The target is an SseB protein N-terminal domain-containing protein from a marine sediment metagenome.

Target sequence: MFSDAPELSKEDKINILSGFLPDPKHLLTITPATGFYAKFKDKQEKEVYIPLVAWAFLKNGDMYPLLYKHDNRSHFIAFAIDGFMAIVHVDDLPDEEEEEEYKTK

Starting minibinder sequence: SEEPHRELSKKTFEKMNGSKDPEVKKHLMEGFKMLLKGSERSARLFYNYMEEFAKEKGDKEVLKFLEEIKKEFFN

A model of the two together, with the target as the first chain:
């Protein structure tokens, strides 16, 4: 009883946990993620939202939300970043000014 | 616009429906559940579009999965 999808190597699994895509042979497709954001909670328990640039679909069925990291000029898997909570749509983002109003400037 | 929700649901469904490998379907189903955790509005959009596509194709396995996640996410 064998899967048709190639198995991820130990190195590929480590790379994915570190936020990097595996060997390109495992990729099925990359699709646009326009309008979606990754939601994080930072060290101060503040919610941070970073836009996705794409979804990576692997041949094994995995779906990875991708961010673009400007300092590395590379794609990065969102849920490998500490504090990852969820994927949200731009229409459901909180008003940052409303959150800051609770702190009263 | 609801178009990004519809397109992502469509692409995800097409991969579920087109796969004969139960492990691939399982991975896709877990990925789809991640989309439902963002907000109730987005979760209902993703669910409704996936249900539409599954009904159009008569995909009973995806419809059964949707019944399970309906209980998990919308109860």

All structures here are models, and every effect on binding is an estimate that no experiment has checked.

## Step 1: L28R and F46Y

We begin with L28R and F46Y. The binder's L28, in helix 2, lies against target F57 and G61, while F46, in helix 3, rests on target F36. Predicted affinity falls sharply, and no reliable complex emerges. Both mutations bring polar groups to aromatic contacts, which may be costly, but we cannot separate their effects.

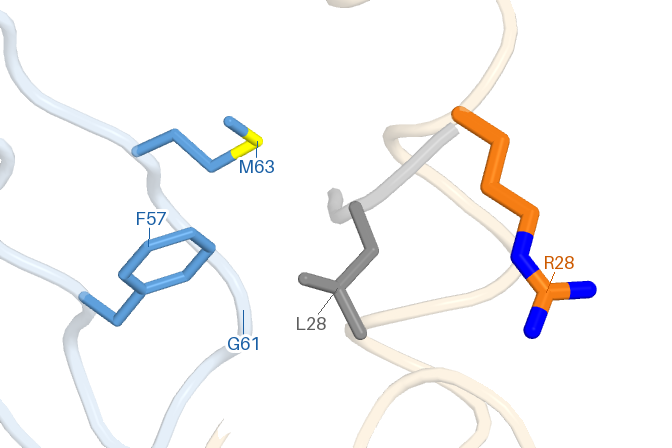
L28R overlaid on the parent's pose near target F57, G61 and M63, with the old side chain gray, the new one orange and target residues blue. Here and below, any dashes link polar atoms that lie close in one sampled model; the text follows the consensus of the predictions, so the two can differ.

## Step 2: K15T and F46I

Still working from the starting design as parent, we make K15T and F46I. K15, in helix 1, reaches target L28 and F57, and F46 meets target F36. The variant is a poorer predicted binder. T15 only grazes its partners and I46 has no stable contact, although binder K11 picks up target F57. The shorter side chains probably lack the reach.

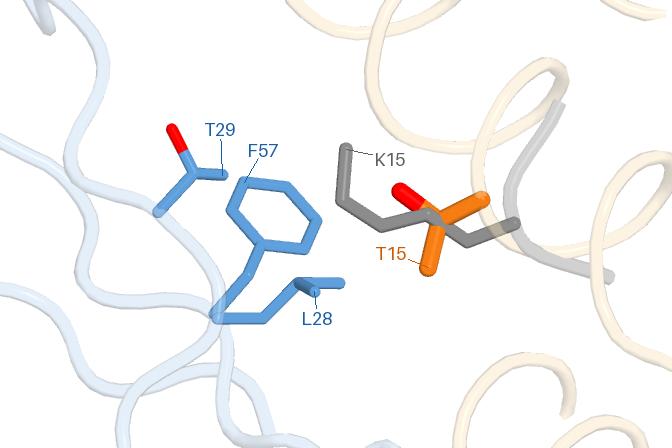
K15T with target L28, T29 and F57.

## Step 3: L8M and H27L

L8M changes a helix 1 leucine sitting on target F36 and W55. H27L replaces a helix 2 histidine that touches target N60 and G61 and hydrogen-bonds to D62. Predicted affinity drops steeply, leaving the binder's placement uncertain. Leucine cannot make that hydrogen bond, and flexible methionine may fit the aromatic rings less well.

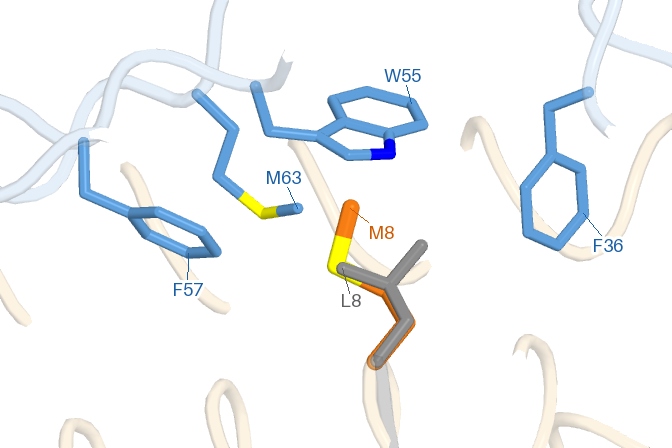
L8M overlaid on the parent's pose, with target F36, W55, F57 and M63.

## Step 4: V24I and G31I

V24I and G31I both fall in helix 2, where V24 touches target N60 and G31 just brushes target M63. We get a much poorer predicted binder with no dependable pose. Glycine lets a helix approach closely, so isoleucine at 31 may simply have no room, though V24I could contribute.

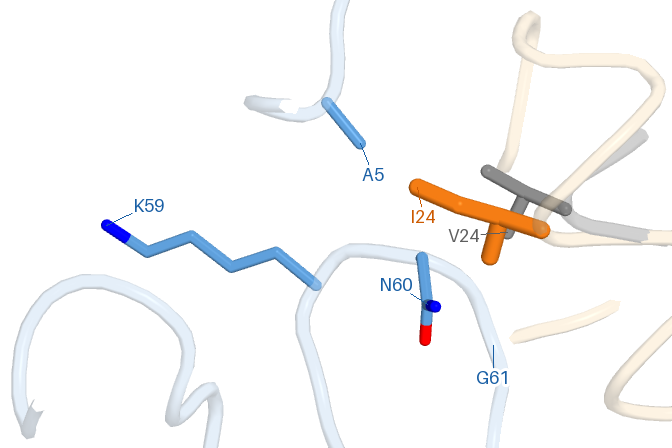
V24I overlaid on the parent's pose, with target K59, N60 and G61.

## Step 5: L28V and F32Y

Next come L28V and F32Y, also in helix 2. Besides contacting target F57, binder L28 shares a backbone hydrogen bond with target G61, while F32 scarcely reaches M63. Predicted affinity falls a long way, and the complex is unresolved. Valine is shorter and less suited to helices, and tyrosine's hydroxyl might disturb local packing.

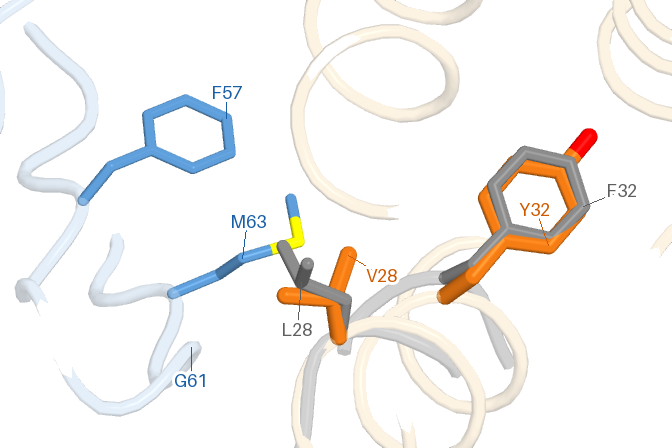
L28V and F32Y overlaid on the parent's pose, with target F57, G61 and M63.

## Step 6: P4I and G38V

P4I alters a helix 1 proline on target F36. G38V adds a side chain where helix 2 skims target A86, I87 and V88. This is a far poorer predicted binder, without a trustworthy pose. Valine may crowd that target strand or strain the end of the helix, and losing the proline ring could also matter.

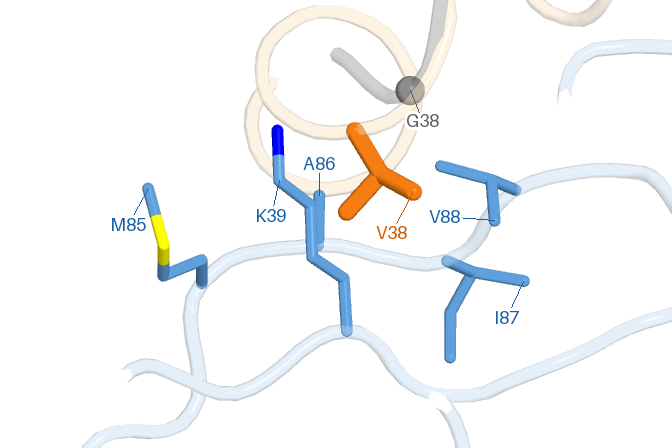
G38V overlaid on the parent's pose, with target A86, I87 and V88.

## Step 7: L8F and D21Q

Here we pair L8F with D21Q. L8 contacts target F36 and W55, and D21, in the loop after helix 1, hydrogen-bonds to target S3 and the backbone of D4. Again predicted affinity plunges, and the docking is uncertain. Phenylalanine may be too bulky, or the longer, neutral glutamine may miss the aspartate's hydrogen bonds.

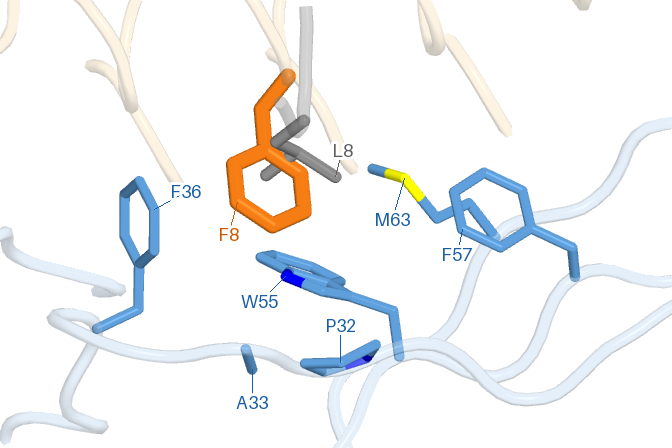
L8F with target F36, W55, F57 and M63.

## Step 8: R41Y and F46L

R41Y and F46L change helix 3, where R41 forms salt bridges with target D91 and D92 and F46 leans on target F36. The result is a much poorer predicted binder that finds no convincing position. Tyrosine cannot offer those acids a positive charge, and leucine gives up the pairing of aromatic rings. Either loss could be responsible.

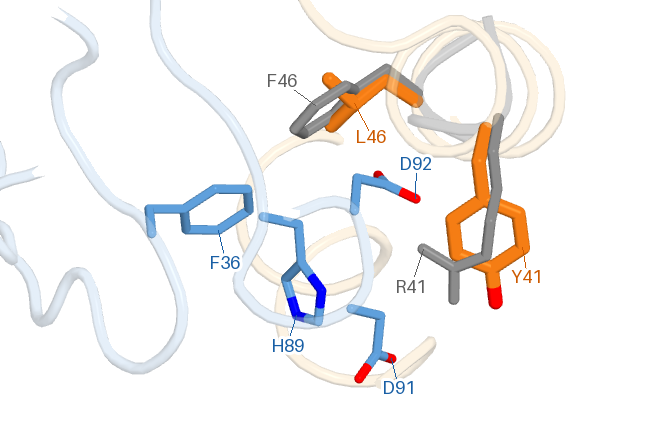
R41Y and F46L overlaid on the parent's pose, with target F36, H89, D91 and D92.

## Step 9: K11R, H27R and M34S

Now we make K11R, H27R and M34S. K11, in helix 1, touches target T31. In helix 2, H27 bonds to target D62 and M34 lies across target W55, P65 and I87. Predicted affinity falls heavily, with no reliable pose to inspect. Small, polar serine seems ill suited to that hydrophobic surface, but the arginines' roles are unknown.

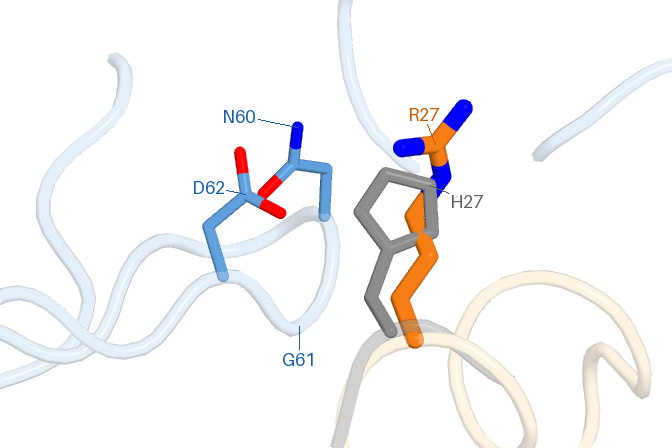
H27R overlaid on the parent's pose, with target N60, G61 and D62.

## Step 10: K15W, L28Y and R41Y

K15W, L28Y and R41Y put an aromatic residue in each helix. Binder K15 and L28 both contact target F57, and R41 pairs with target D91 and D92. The variant is a far poorer predicted binder, and its placement is unsettled. Large rings may overcrowd the area around F57, while the salt bridges are no longer possible.

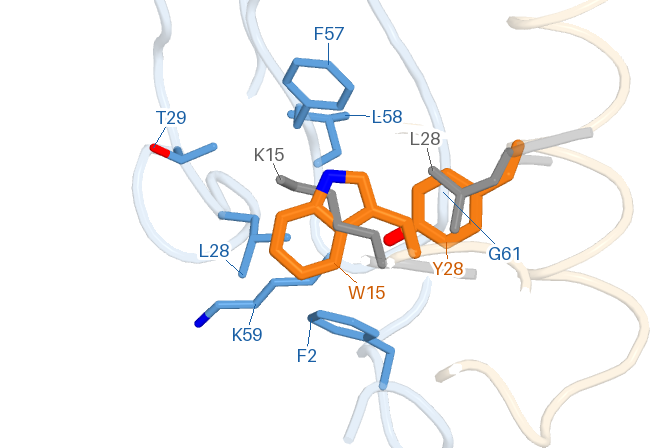
L28Y and K15W with target L28, F57, K59 and G61.

## Step 11: L8I, K15L and M34I

We turn to L8I, K15L and M34I. L8 touches target F36 and W55, K15 touches target L28 and F57, and M34 touches target W55, P65 and I87. Predicted affinity rises, and this becomes the parent.

I8 keeps W55 and trades F36 for F57 and M63. L15 retains the lysine's partners, while I34 moves to target F79. Leucine at 15 plausibly helps by covering a hydrophobic patch without bringing a charge, but the gain belongs to the mutations as a group.

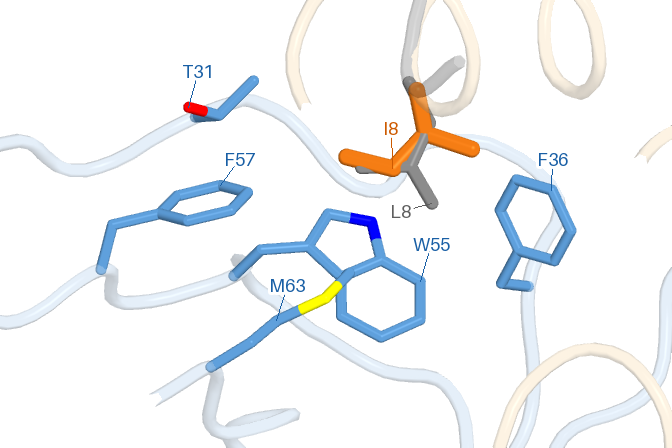
L8I with target F36, W55, F57 and M63.

## Step 12: P4V and H5F

P4V and H5F sit at the start of helix 1. Both original residues contact target F36, and H5 also meets H89. This gives a poorer predicted binder. The replacements keep the same partners, but binder I8 loses target F57 and M63. Perhaps the helix shifts, so that a change at its tip loosens packing a turn away.

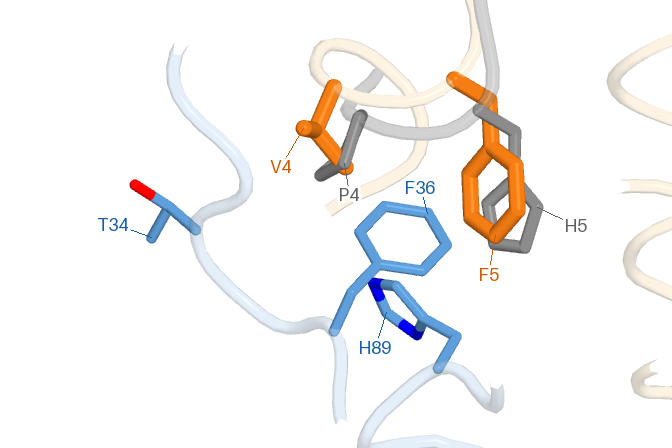
P4V and H5F with target T34, F36 and H89.

## Step 13: I8L and H27R

I8L restores the original leucine where isoleucine contacts target W55, F57 and M63. H27R replaces the histidine that hydrogen-bonds to target D62. Predicted affinity rises, so both mutations are carried forward.

L8 keeps the isoleucine's partners and regains target F36. R27 stays against target N60 and G61 and now forms a salt bridge with D62. Broader packing and charge pairing could each help. H27R also appeared in step 9, so that loss probably reflects its companions or the earlier parent.

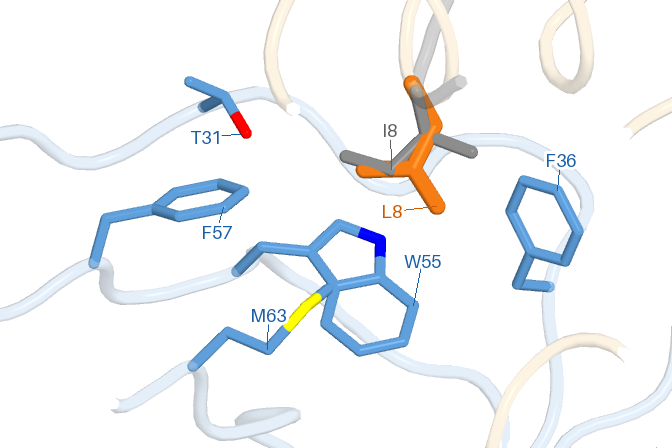
I8L with target F36, W55, F57 and M63.

## Step 14: L8I and K37N

We revisit L8I, this time with K37N in helix 2. L8 spans target F36, W55, F57 and M63, whereas K37 hardly touches target A86. Predicted affinity is essentially unchanged, and the parent stays. I8 gives up F36, binder K11 loses target T31, and N37 remains marginal. Position 8 seems to accept either isomer, which hints, without proof, that R27 mattered more in step 13.

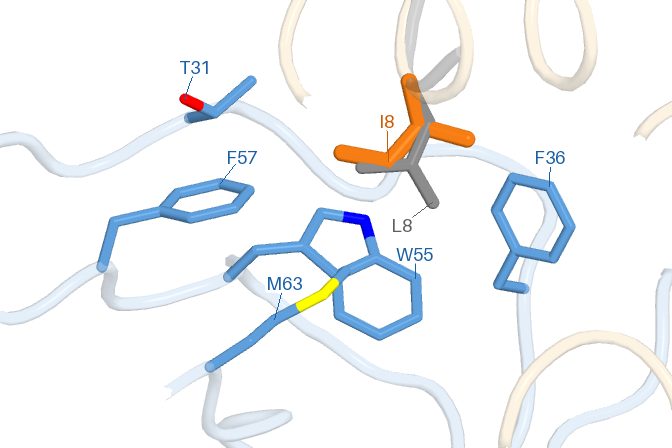
L8I with target T31, F36, W55, F57 and M63.

## Step 15: L15I and V24Y

L15I reshapes the residue on target L28 and F57, and V24Y enlarges the one on target N60. Predicted affinity falls. I15 keeps its partners, and Y24 extends to target K59 and G61. Binder T12 gains target F57 and R27 bonds to the N60 backbone, but binder L28 moves from G61 to M63, which L35 loses. The tyrosine may be reseating helix 2 unfavorably.

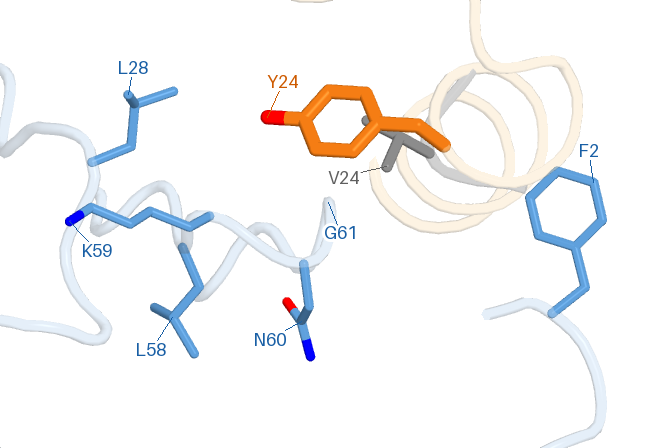
V24Y with target K59, N60 and G61.

## Step 16: P4Y and K20L

P4Y replaces the proline on target F36, and K20L changes a loop lysine with no lasting target contact. We obtain a much poorer predicted binder whose pose cannot be trusted. Tyrosine may be too large beside F36, or leucine may unsettle the loop. Without a reliable structure, the cause stays open.

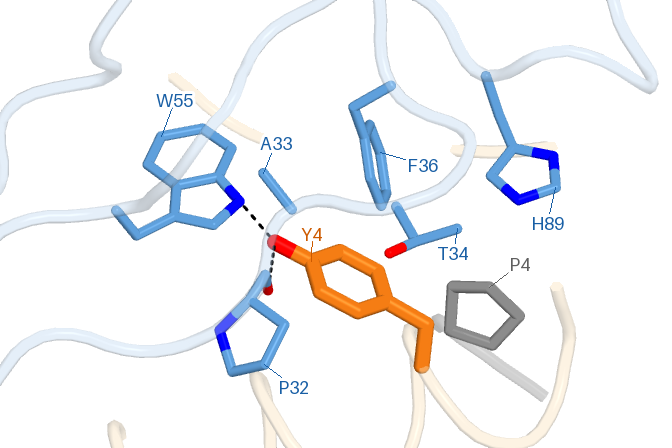
P4Y overlaid on the parent's pose, with target T34, F36, W55 and H89.

## Step 17: T12I and K26E

T12I changes a helix 1 threonine that only grazes target F57 and M63. K26E reverses a charge in helix 2, at a position with no stable target contact. The variant is a better predicted binder and takes over as parent.

I12 now packs against both F57 and M63, while E26 stays out of contact. Binder D21 regains its hydrogen bond to target S3, and L35 reaches target I87. Swapping a hydroxyl for a larger hydrocarbon group likely fills out the hydrophobic patch, though an indirect effect of E26 remains possible.

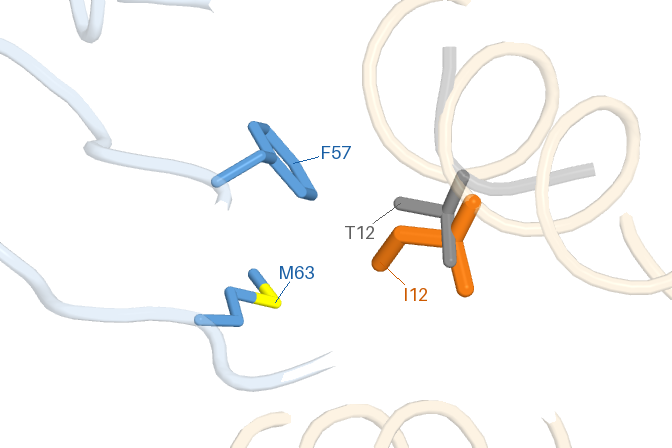
T12I with target F57 and M63.

## Step 18: E23N and V24Y

E23N and V24Y are neighbors in helix 2, where E23 brushes target N60 and V24 rests against it. Predicted affinity falls. N23 remains peripheral and Y24 again spreads over target K59, N60 and G61. Binder L28 again trades G61 for M63, L15 loses target L28, and D21 loses its bond to S3. Since the shift and the decline echo step 15, the tyrosine is the likely cause.

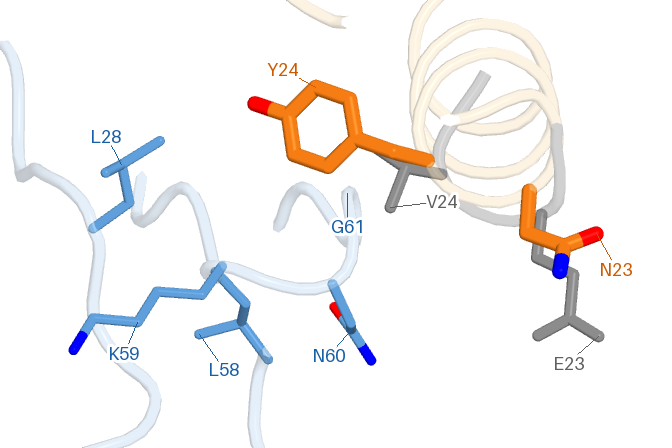
V24Y and E23N with target K59, N60 and G61.

## What this target wants

The best design comes from step 17. It carries T12I, K15L, K26E, H27R and M34I, has a confidently modeled interface, and is a far better predicted binder than the start.

Final sequence: SEEPHRELSKKIFELMNGSKDPEVKERLMEGFKILLKGSERSARLFYNYMEEFAKEKGDKEVLKFLEEIKKEFFN

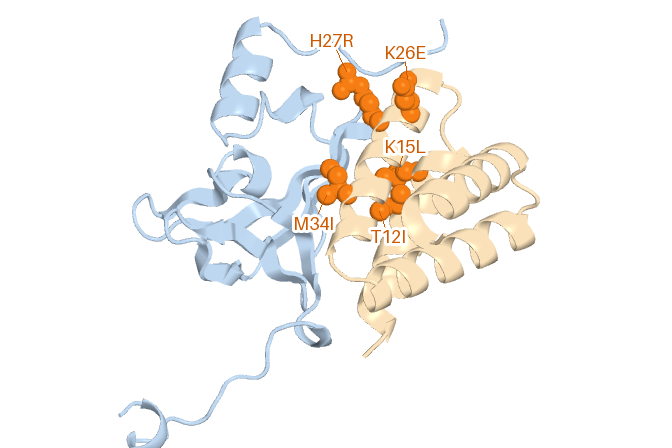
The whole final complex, with the target pale blue, the binder pale orange and side chains that differ from the start as orange spheres.

The predictions favor medium-sized aliphatic side chains on the hydrophobic strand surface formed by target F36, W55, F57 and M63. That means leucine or isoleucine at binder position 8, isoleucine at 12 and leucine at 15 and 35, with I34 reaching target F79. Binder P4, H5 and F46 gather around target F36, and no variant that replaces them improves predicted affinity.

Around that core, the models favor complementary polar groups: binder R27 for target D62, R41 for D91 and D92, S39 and S42 for D92, and D21 for S3. Binder V24 and L28 suit the target's N60 and G61.

The main thing to avoid appears to be extra bulk, particularly tyrosine at binder position 24. Large rings at 4, 8, 15 or 28, side chains in place of G31 or G38, and loss of the charge at 41 all accompany large predicted losses. Those mutations always come with others, so each warning is tentative.